Side-chain substitutions in a nanobody modelled against a GIY-YIG nuclease family protein

The starting design was a nanobody (VHH) of 126 residues, modelled with its CDR3 loop lying along a strand of a GIY-YIG nuclease family protein from Veillonella. All structures and binding effects here were computational estimates that experiments would have to confirm. Numbering is sequential along each chain.

Target sequence: MHYIYLVRCSDDSLYCGWTTDLKRRIDAHNGHIPGGAKYTRGRRPVTLVYAESFHQKQEAQRREYAIKRMTKTKKLRLIKGAK

Starting nanobody: QVQLQESGGGLVQAGGSLRLSCAASGSSISDYSMGWYRQAPGKEREFVAGIASGVGGQYADSVKGRFTISRDNAKNTVYLQMNSLKPEDTAVYYCAVNTRPGRIYLGDNIEAMDYWGQGTQVTVSS

Co-folded model of the target and the binder:
Amino acid sequence: MHYIYLVRCSDDSLYCGWTTDLKRRIDAHNGHIPGGAKYTRGRRPVTLVYAESFHQKQEAQRREYAIKRMTKTKKLRLIKGAK
Amino acid sequence: QVQLQESGGGLVQAGGSLRLSCAASGSSISDYSMGWYRQAPGKEREFVAGIASGVGGQYADSVKGRFTISRDNAKNTVYLQMNSLKPEDTAVYYCAVNTRPGRIYLGDNIEAMDYWGQGTQVTVSS
């Protein structure tokens, strides 16, 4: 499975990424294992608040690109499941 | 499509423990996002705990370290182990599920929940 995800950072910002292992990726962002990101390193702890699963990597990458272009308001609506 | 039935509520002394169960029928819950919410008299329904495939439990700050959410896929049931109970934990506890394929909702996402149980009362006396 390929996932896109949103985490909420300590400064209330949202970070979007993709992974094949959600738990491992969140642990990396929080510094429990290697492989985090520069953006989240200064904004720990981060909390997983939303994800979407895809069978194919290209689908996940397209969705990640789309979500990264969203405003914070639109990302918050997505997280809450607003229709 | 999915029916949820909570059980395990009751009256307990402060410092005590309860385990709530949420039995699901109509569909397997193994791939769904599920959560526990609670509503005290005169208050809005609030998030307690959530669980989803590929993700460990997520908790409201007020219950972290005291409550544990878990899932038994063989029994199609979600549990909430509640330890070190306090009078402020008194509420009706609801189980909820989101059944959208490929969508994983965690934390405070009450609007995303498609189906709700009828609730079970938890009363913590001092």

Binder residues G102, I104 and L106 formed backbone hydrogen bonds with target S53, A51 and V49, respectively, much as neighbouring strands pair in a sheet. Binder R103 made a salt bridge with target E52, and binder Y105 rested against target Y50, I79 and G81. On the flanks, V55 in CDR2 touched target L22 and L48, while the backbone of binder A112 bonded to that of target K80. Every substitution below was made in the binder and compared with the working design, the best sequence up to that point.

The predicted effect of Y105->T on affinity was detrimental. The tyrosine had covered target Y50, I79 and G81, whereas threonine found no steady contact, presumably being too short to span that surface. The binder shifted and lost the backbone bond between its A112 and target K80.

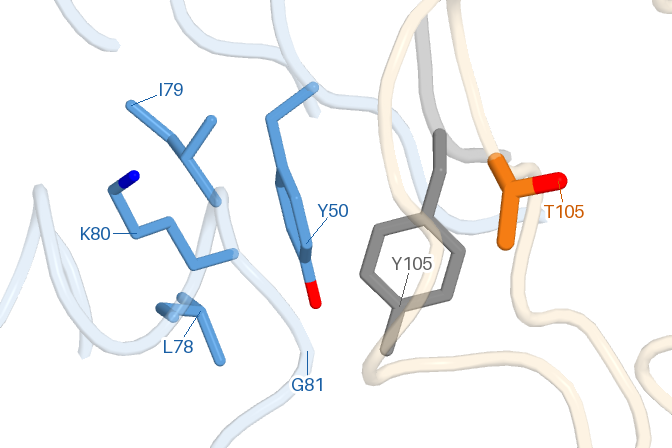
Y105->T beside target Y50, I79 and G81, with the old side chain gray, the new one orange and target residues blue. These views use one predicted model apiece and draw its polar contacts as dashes; the description keeps to bonds found in a majority of the models.

R103->K + I104->Y, compared with the starting design, was predicted to enhance affinity. Lysine gave up arginine's hydrogen bond to target Y50 and salt bridge with E52, but also relieved a close like-charge approach to target R63. Tyrosine kept the backbone bond to target A51 and packed on A51 and S53 instead of Y3 and A51. Binder R100 gained a hydrogen bond to the backbone of target G81. Neither substitution could be credited alone, and both entered the working design.

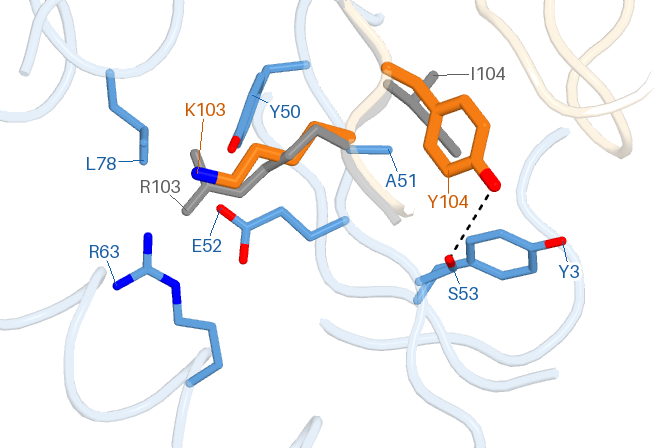
R103->K + I104->Y with target Y3, Y50, A51, E52, S53 and R63.

For G102->S, the prediction was that binding fell sharply. Glycine had bonded to the backbone of target S53, and the serine variant could not be placed reliably on the target. Glycine can adopt backbone angles that are unfavourable for other residues, which the loop may have needed here.

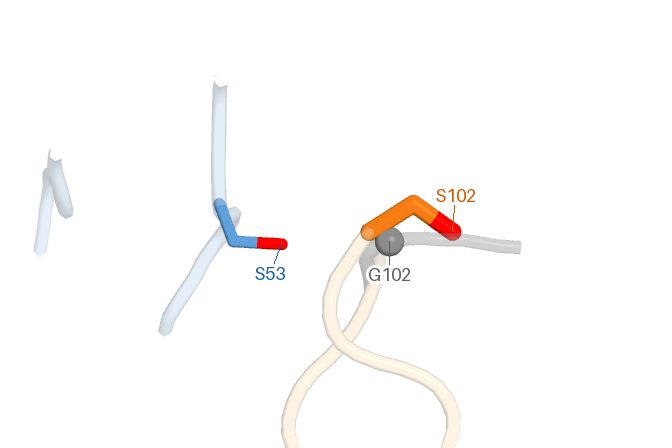
G102->S next to target S53.

The sequence containing L106->Y bound the target more tightly in the model. Tyrosine preserved leucine's backbone bond to target V49 and its packing on L48 and V49, and extended that packing to Y50 and A51. The broad ring probably covered more of this largely nonpolar strand. The substitution was carried forward.

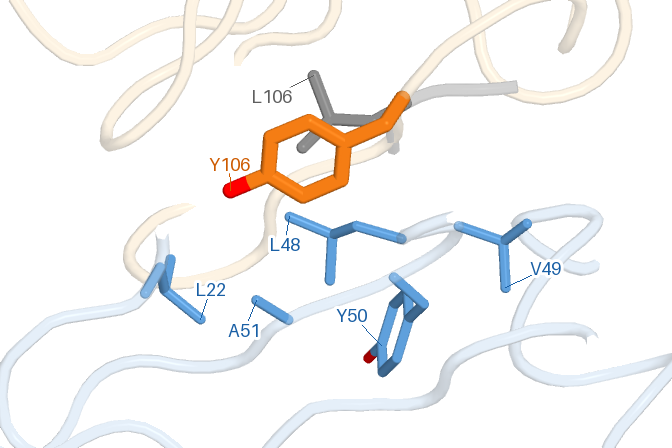
L106->Y along target L48, V49, Y50 and A51.

The computed effect of A112->H was unfavourable. Alanine had made a backbone bond with target K80, while histidine bonded to the backbones of I79, K80 and G81 and packed on the latter two. However, binder R100 and Y105 lost their contacts with target G81, and binder K103 its packing on target E52. The larger residue seemed to gain its contacts at its neighbours' expense.

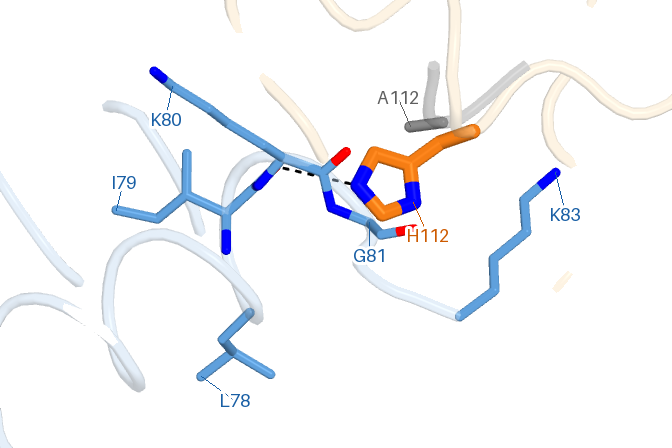
A112->H near target I79, K80 and G81.

Y105->R was predicted to reduce affinity greatly. Tyrosine's packing on target Y50, I79 and G81 gave way to a complex with no dependable arrangement. Arginine has length, but a flexible, charged chain was probably a poor substitute for a flat ring on this surface.

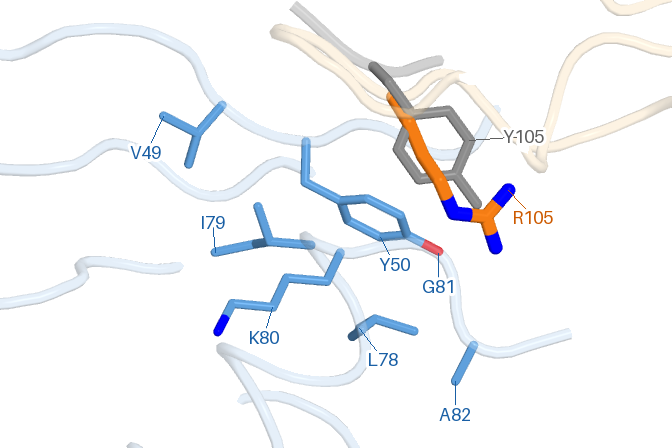
Y105->R among target Y50, I79, K80 and G81.

With K103->F + Y104->F, predicted binding was far lower. Position 103 still packed on target E52, and position 104 kept its backbone bond to A51. The ring at 104 moved from target S53 toward Y3, losing a hydrogen bond that tyrosine made to S53 in the working design, and binder R100 lost its bond to target G81. The missing hydroxyl may have mattered, as may the loss of a positive charge beside E52, but the trial could not separate them.

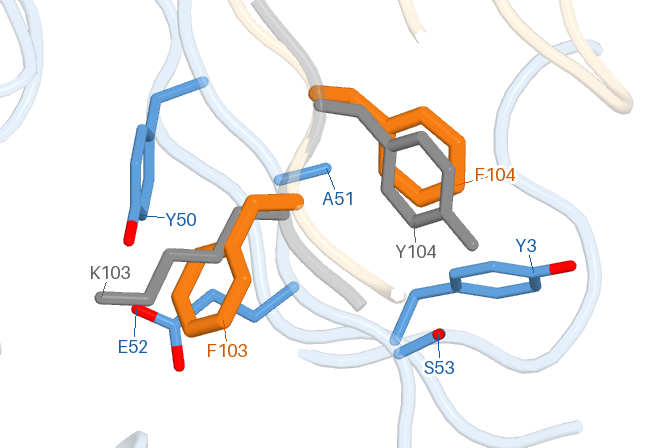
K103->F + Y104->F with target Y3, Y50, A51, E52 and S53.

The variant carrying Y104->L + Y106->W was computed to bind much more loosely. The two tyrosines had together covered the target strand from L48 to S53, and their replacements yielded no trustworthy binding mode. Either the smaller leucine or the bulkier tryptophan could have spoiled the fit.

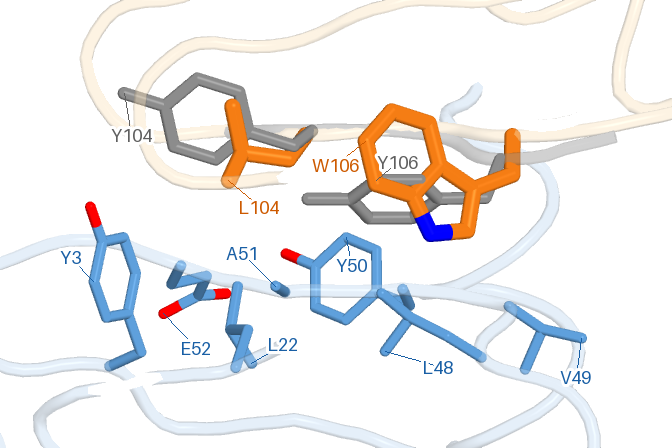
Y104->L + Y106->W facing target Y3, L22 and L48 through E52.

The predicted effect of S53->R, in the binder's CDR2, was strongly beneficial. Serine had only grazed target Y3 and L22, whereas arginine packed on Y3 and hydrogen-bonded to it. Binder E111 also gained packing on target K80. The long side chain, with its hydrogen-bond donors at the tip, apparently gave CDR2 an anchor beyond serine's reach. R53 joined the working design.

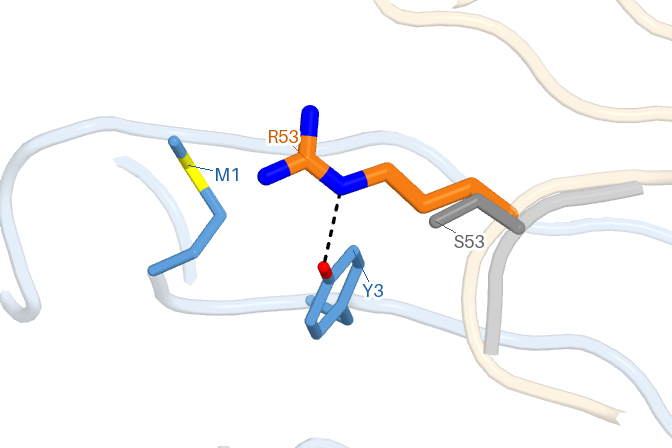
Binder S53->R beside target M1 and Y3.

K103->G + Y106->G was expected to weaken affinity severely. Lysine had packed on target E52 and tyrosine on L48 through A51, and without these side chains the model found no convincing complex. Two added glycines probably also made the loop more flexible and costlier to order against the strand.

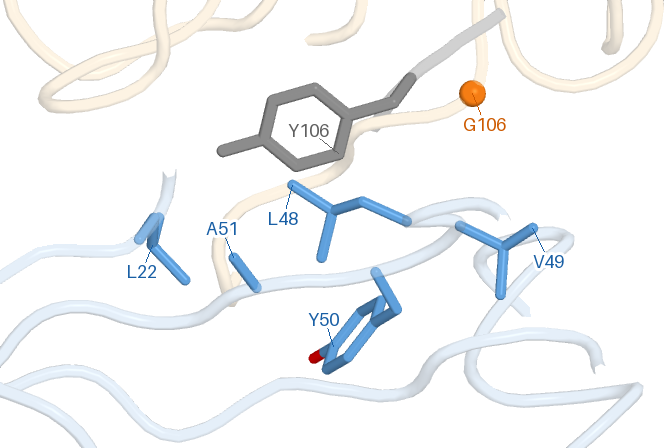
Y106->G with target L22, L48, V49, Y50 and A51.

For Y105->D, modelled binding dropped steeply. No reliable complex replaced the one in which tyrosine lay on target Y50, I79 and G81. Aspartate is short and costly to strip of water, and its result, with those for threonine and arginine, suggested that this site needed a large, uncharged surface.

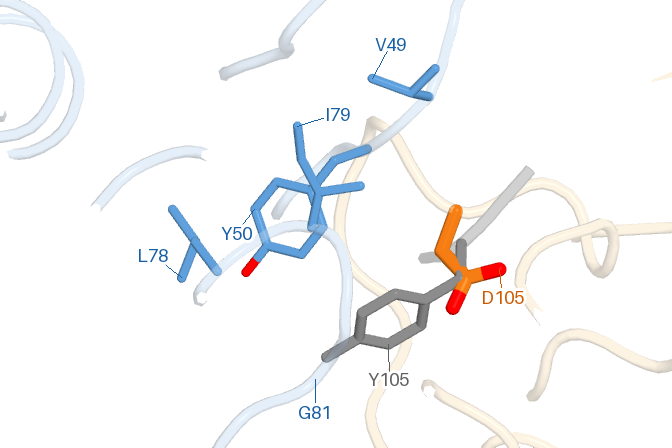
Y105->D, with the variant laid onto the earlier design's pose, near target Y50, I79 and G81.

The sequence containing R53->I was predicted to hold the target more loosely. Isoleucine still packed on target Y3 but could not supply arginine's hydrogen bond, and binder V55 lost its packing on target L22 and K23. Nonpolar contact with Y3 alone seemed insufficient to seat CDR2 as well.

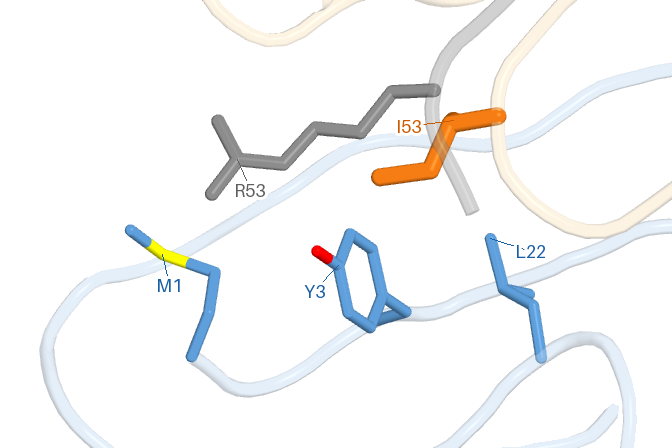
Binder R53->I near target M1, Y3 and L22.

The computed effect of G102->Q was highly detrimental. Glutamine retained glycine's backbone bond with target S53 and even added a hydrogen bond to that residue's backbone, but binder R53 lost its hold on target Y3. As with serine, a side chain here may have altered the loop's shape, in this case with consequences for CDR2.

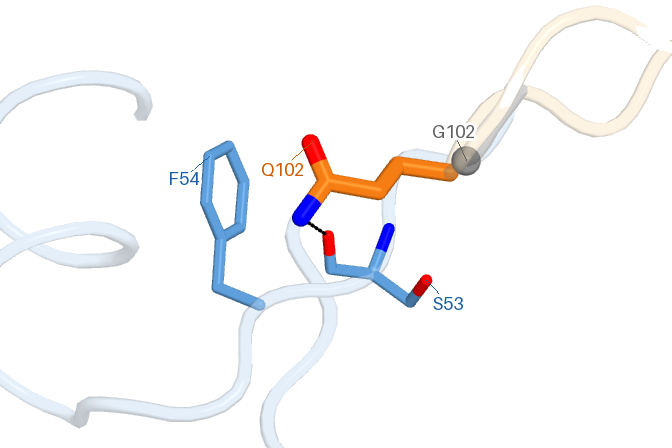
G102->Q beside target S53 and F54.

R100->Q + Y106->M was predicted to lower affinity substantially. Arginine had bonded to target G81 and packed on G81 and K83, despite sharing that lysine's charge, while glutamine made no lasting contact. Methionine kept the backbone bond to target V49 and the packing on L48 and V49, but did not cover Y50 and A51. Binder R53 also left target Y3, so the cost could not be assigned to any single loss.

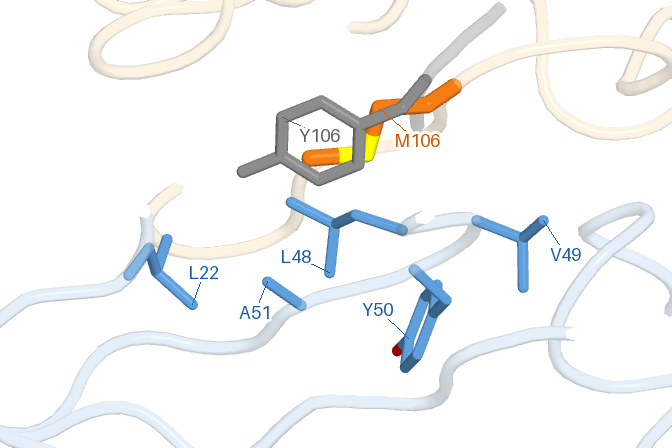
Y106->M against target L22, L48, V49, Y50 and A51.

With R100->Y, expected binding was markedly down. Tyrosine replaced none of arginine's contacts with target G81 and K83, and the binder moved, pulling its V55 off target L22 and K23. Arginine's reach and bond to an exposed backbone apparently outweighed any repulsion from K83.

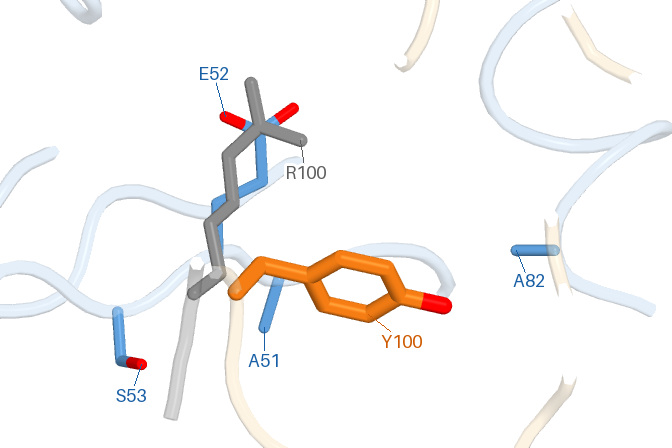
R100->Y, with the old binder laid onto the new pose, showing target A51, E52, S53 and A82.

The variant with Y106->V + E111->W bound far less tightly in the model. It removed both the ring lying on target L48 through A51 and a salt bridge that glutamate made with target K80, and no credible complex emerged. Valine has less reach and tryptophan cannot form a salt bridge, so either could have contributed.

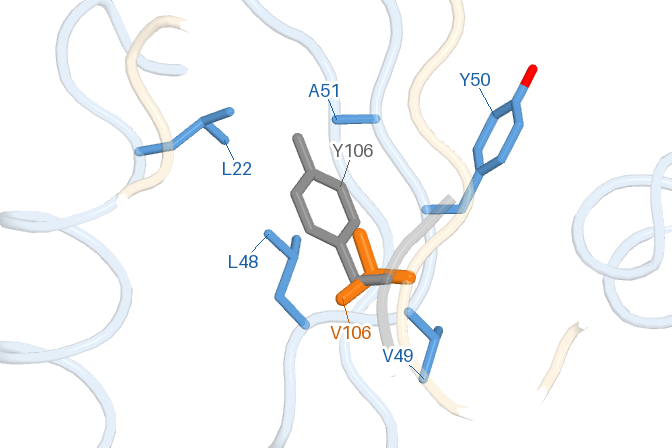
Y106->V along target L22, L48, V49, Y50 and A51.

The predicted effect of E111->F + D114->S was a large loss of affinity. Phenylalanine scarcely reached target K80, where glutamate had packed and formed a salt bridge. Position 114 had no steady target contact before or after. The lost charge pair was the more direct explanation, although an indirect effect of serine on the loop remained possible.

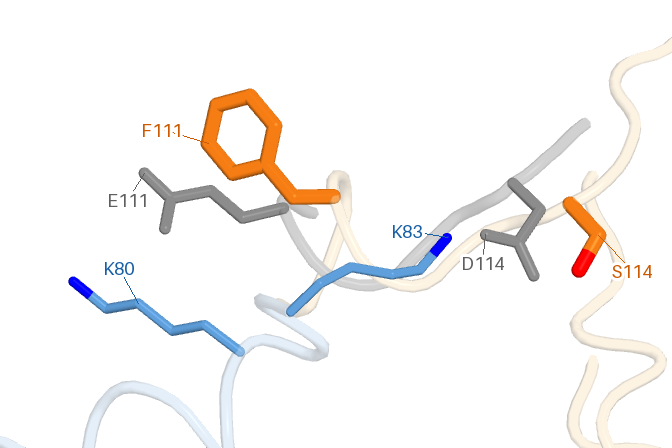
E111->F + D114->S near target K80 and K83.

G102->S + Y104->L was computed to diminish affinity greatly. Both positions kept their backbone bonds to the target strand, but leucine packed on target Y3 and A51 and lacked tyrosine's hydrogen bond to target S53. Binder R53 left target Y3 to bond with target S53, and binder R100 lost its bond to target G81. Since G102->S alone had been predicted to be very harmful, leucine's share was uncertain.

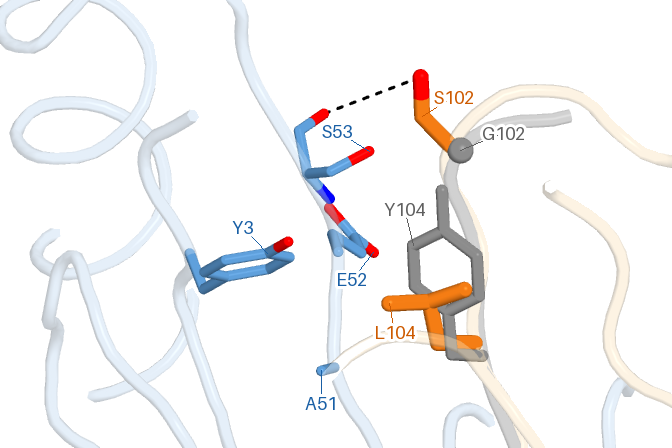
G102->S + Y104->L with target Y3, A51, E52 and S53.

The best design overall therefore carried S53->R + R103->K + I104->Y + L106->Y. It was predicted to bind far better than the starting nanobody, with a confidently modelled interface.

Final nanobody: QVQLQESGGGLVQAGGSLRLSCAASGSSISDYSMGWYRQAPGKEREFVAGIARGVGGQYADSVKGRFTISRDNAKNTVYLQMNSLKPEDTAVYYCAVNTRPGKYYYGDNIEAMDYWGQGTQVTVSS

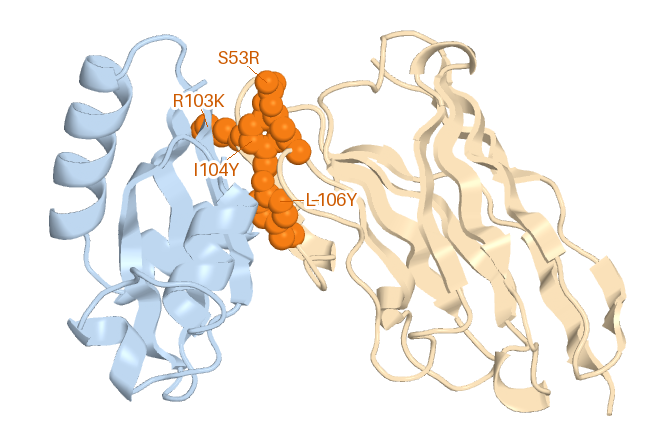
The whole final complex, with the target pale blue, the binder pale orange and side chains that differ from the start as orange spheres.

Taken together, the predictions favoured a binder whose positions 102, 104 and 106 paired with the backbone of target S53, A51 and V49. Within that stretch they favoured glycine at 102, tyrosine at 105 against target Y50, I79 and G81, and tyrosine at 106 over target L48 through A51. Lysine at 103 and tyrosine at 104 were supported as a pair. Around this core, the preferred binder had arginine at 53 to bond with target Y3, arginine at 100 to reach target G81, a small residue at 112 and, less certainly, glutamate at 111 opposite target K80. The predictions argued against a side chain at 102, short or charged residues at 105, and added bulk at 112, where new local contacts came with losses elsewhere in the interface.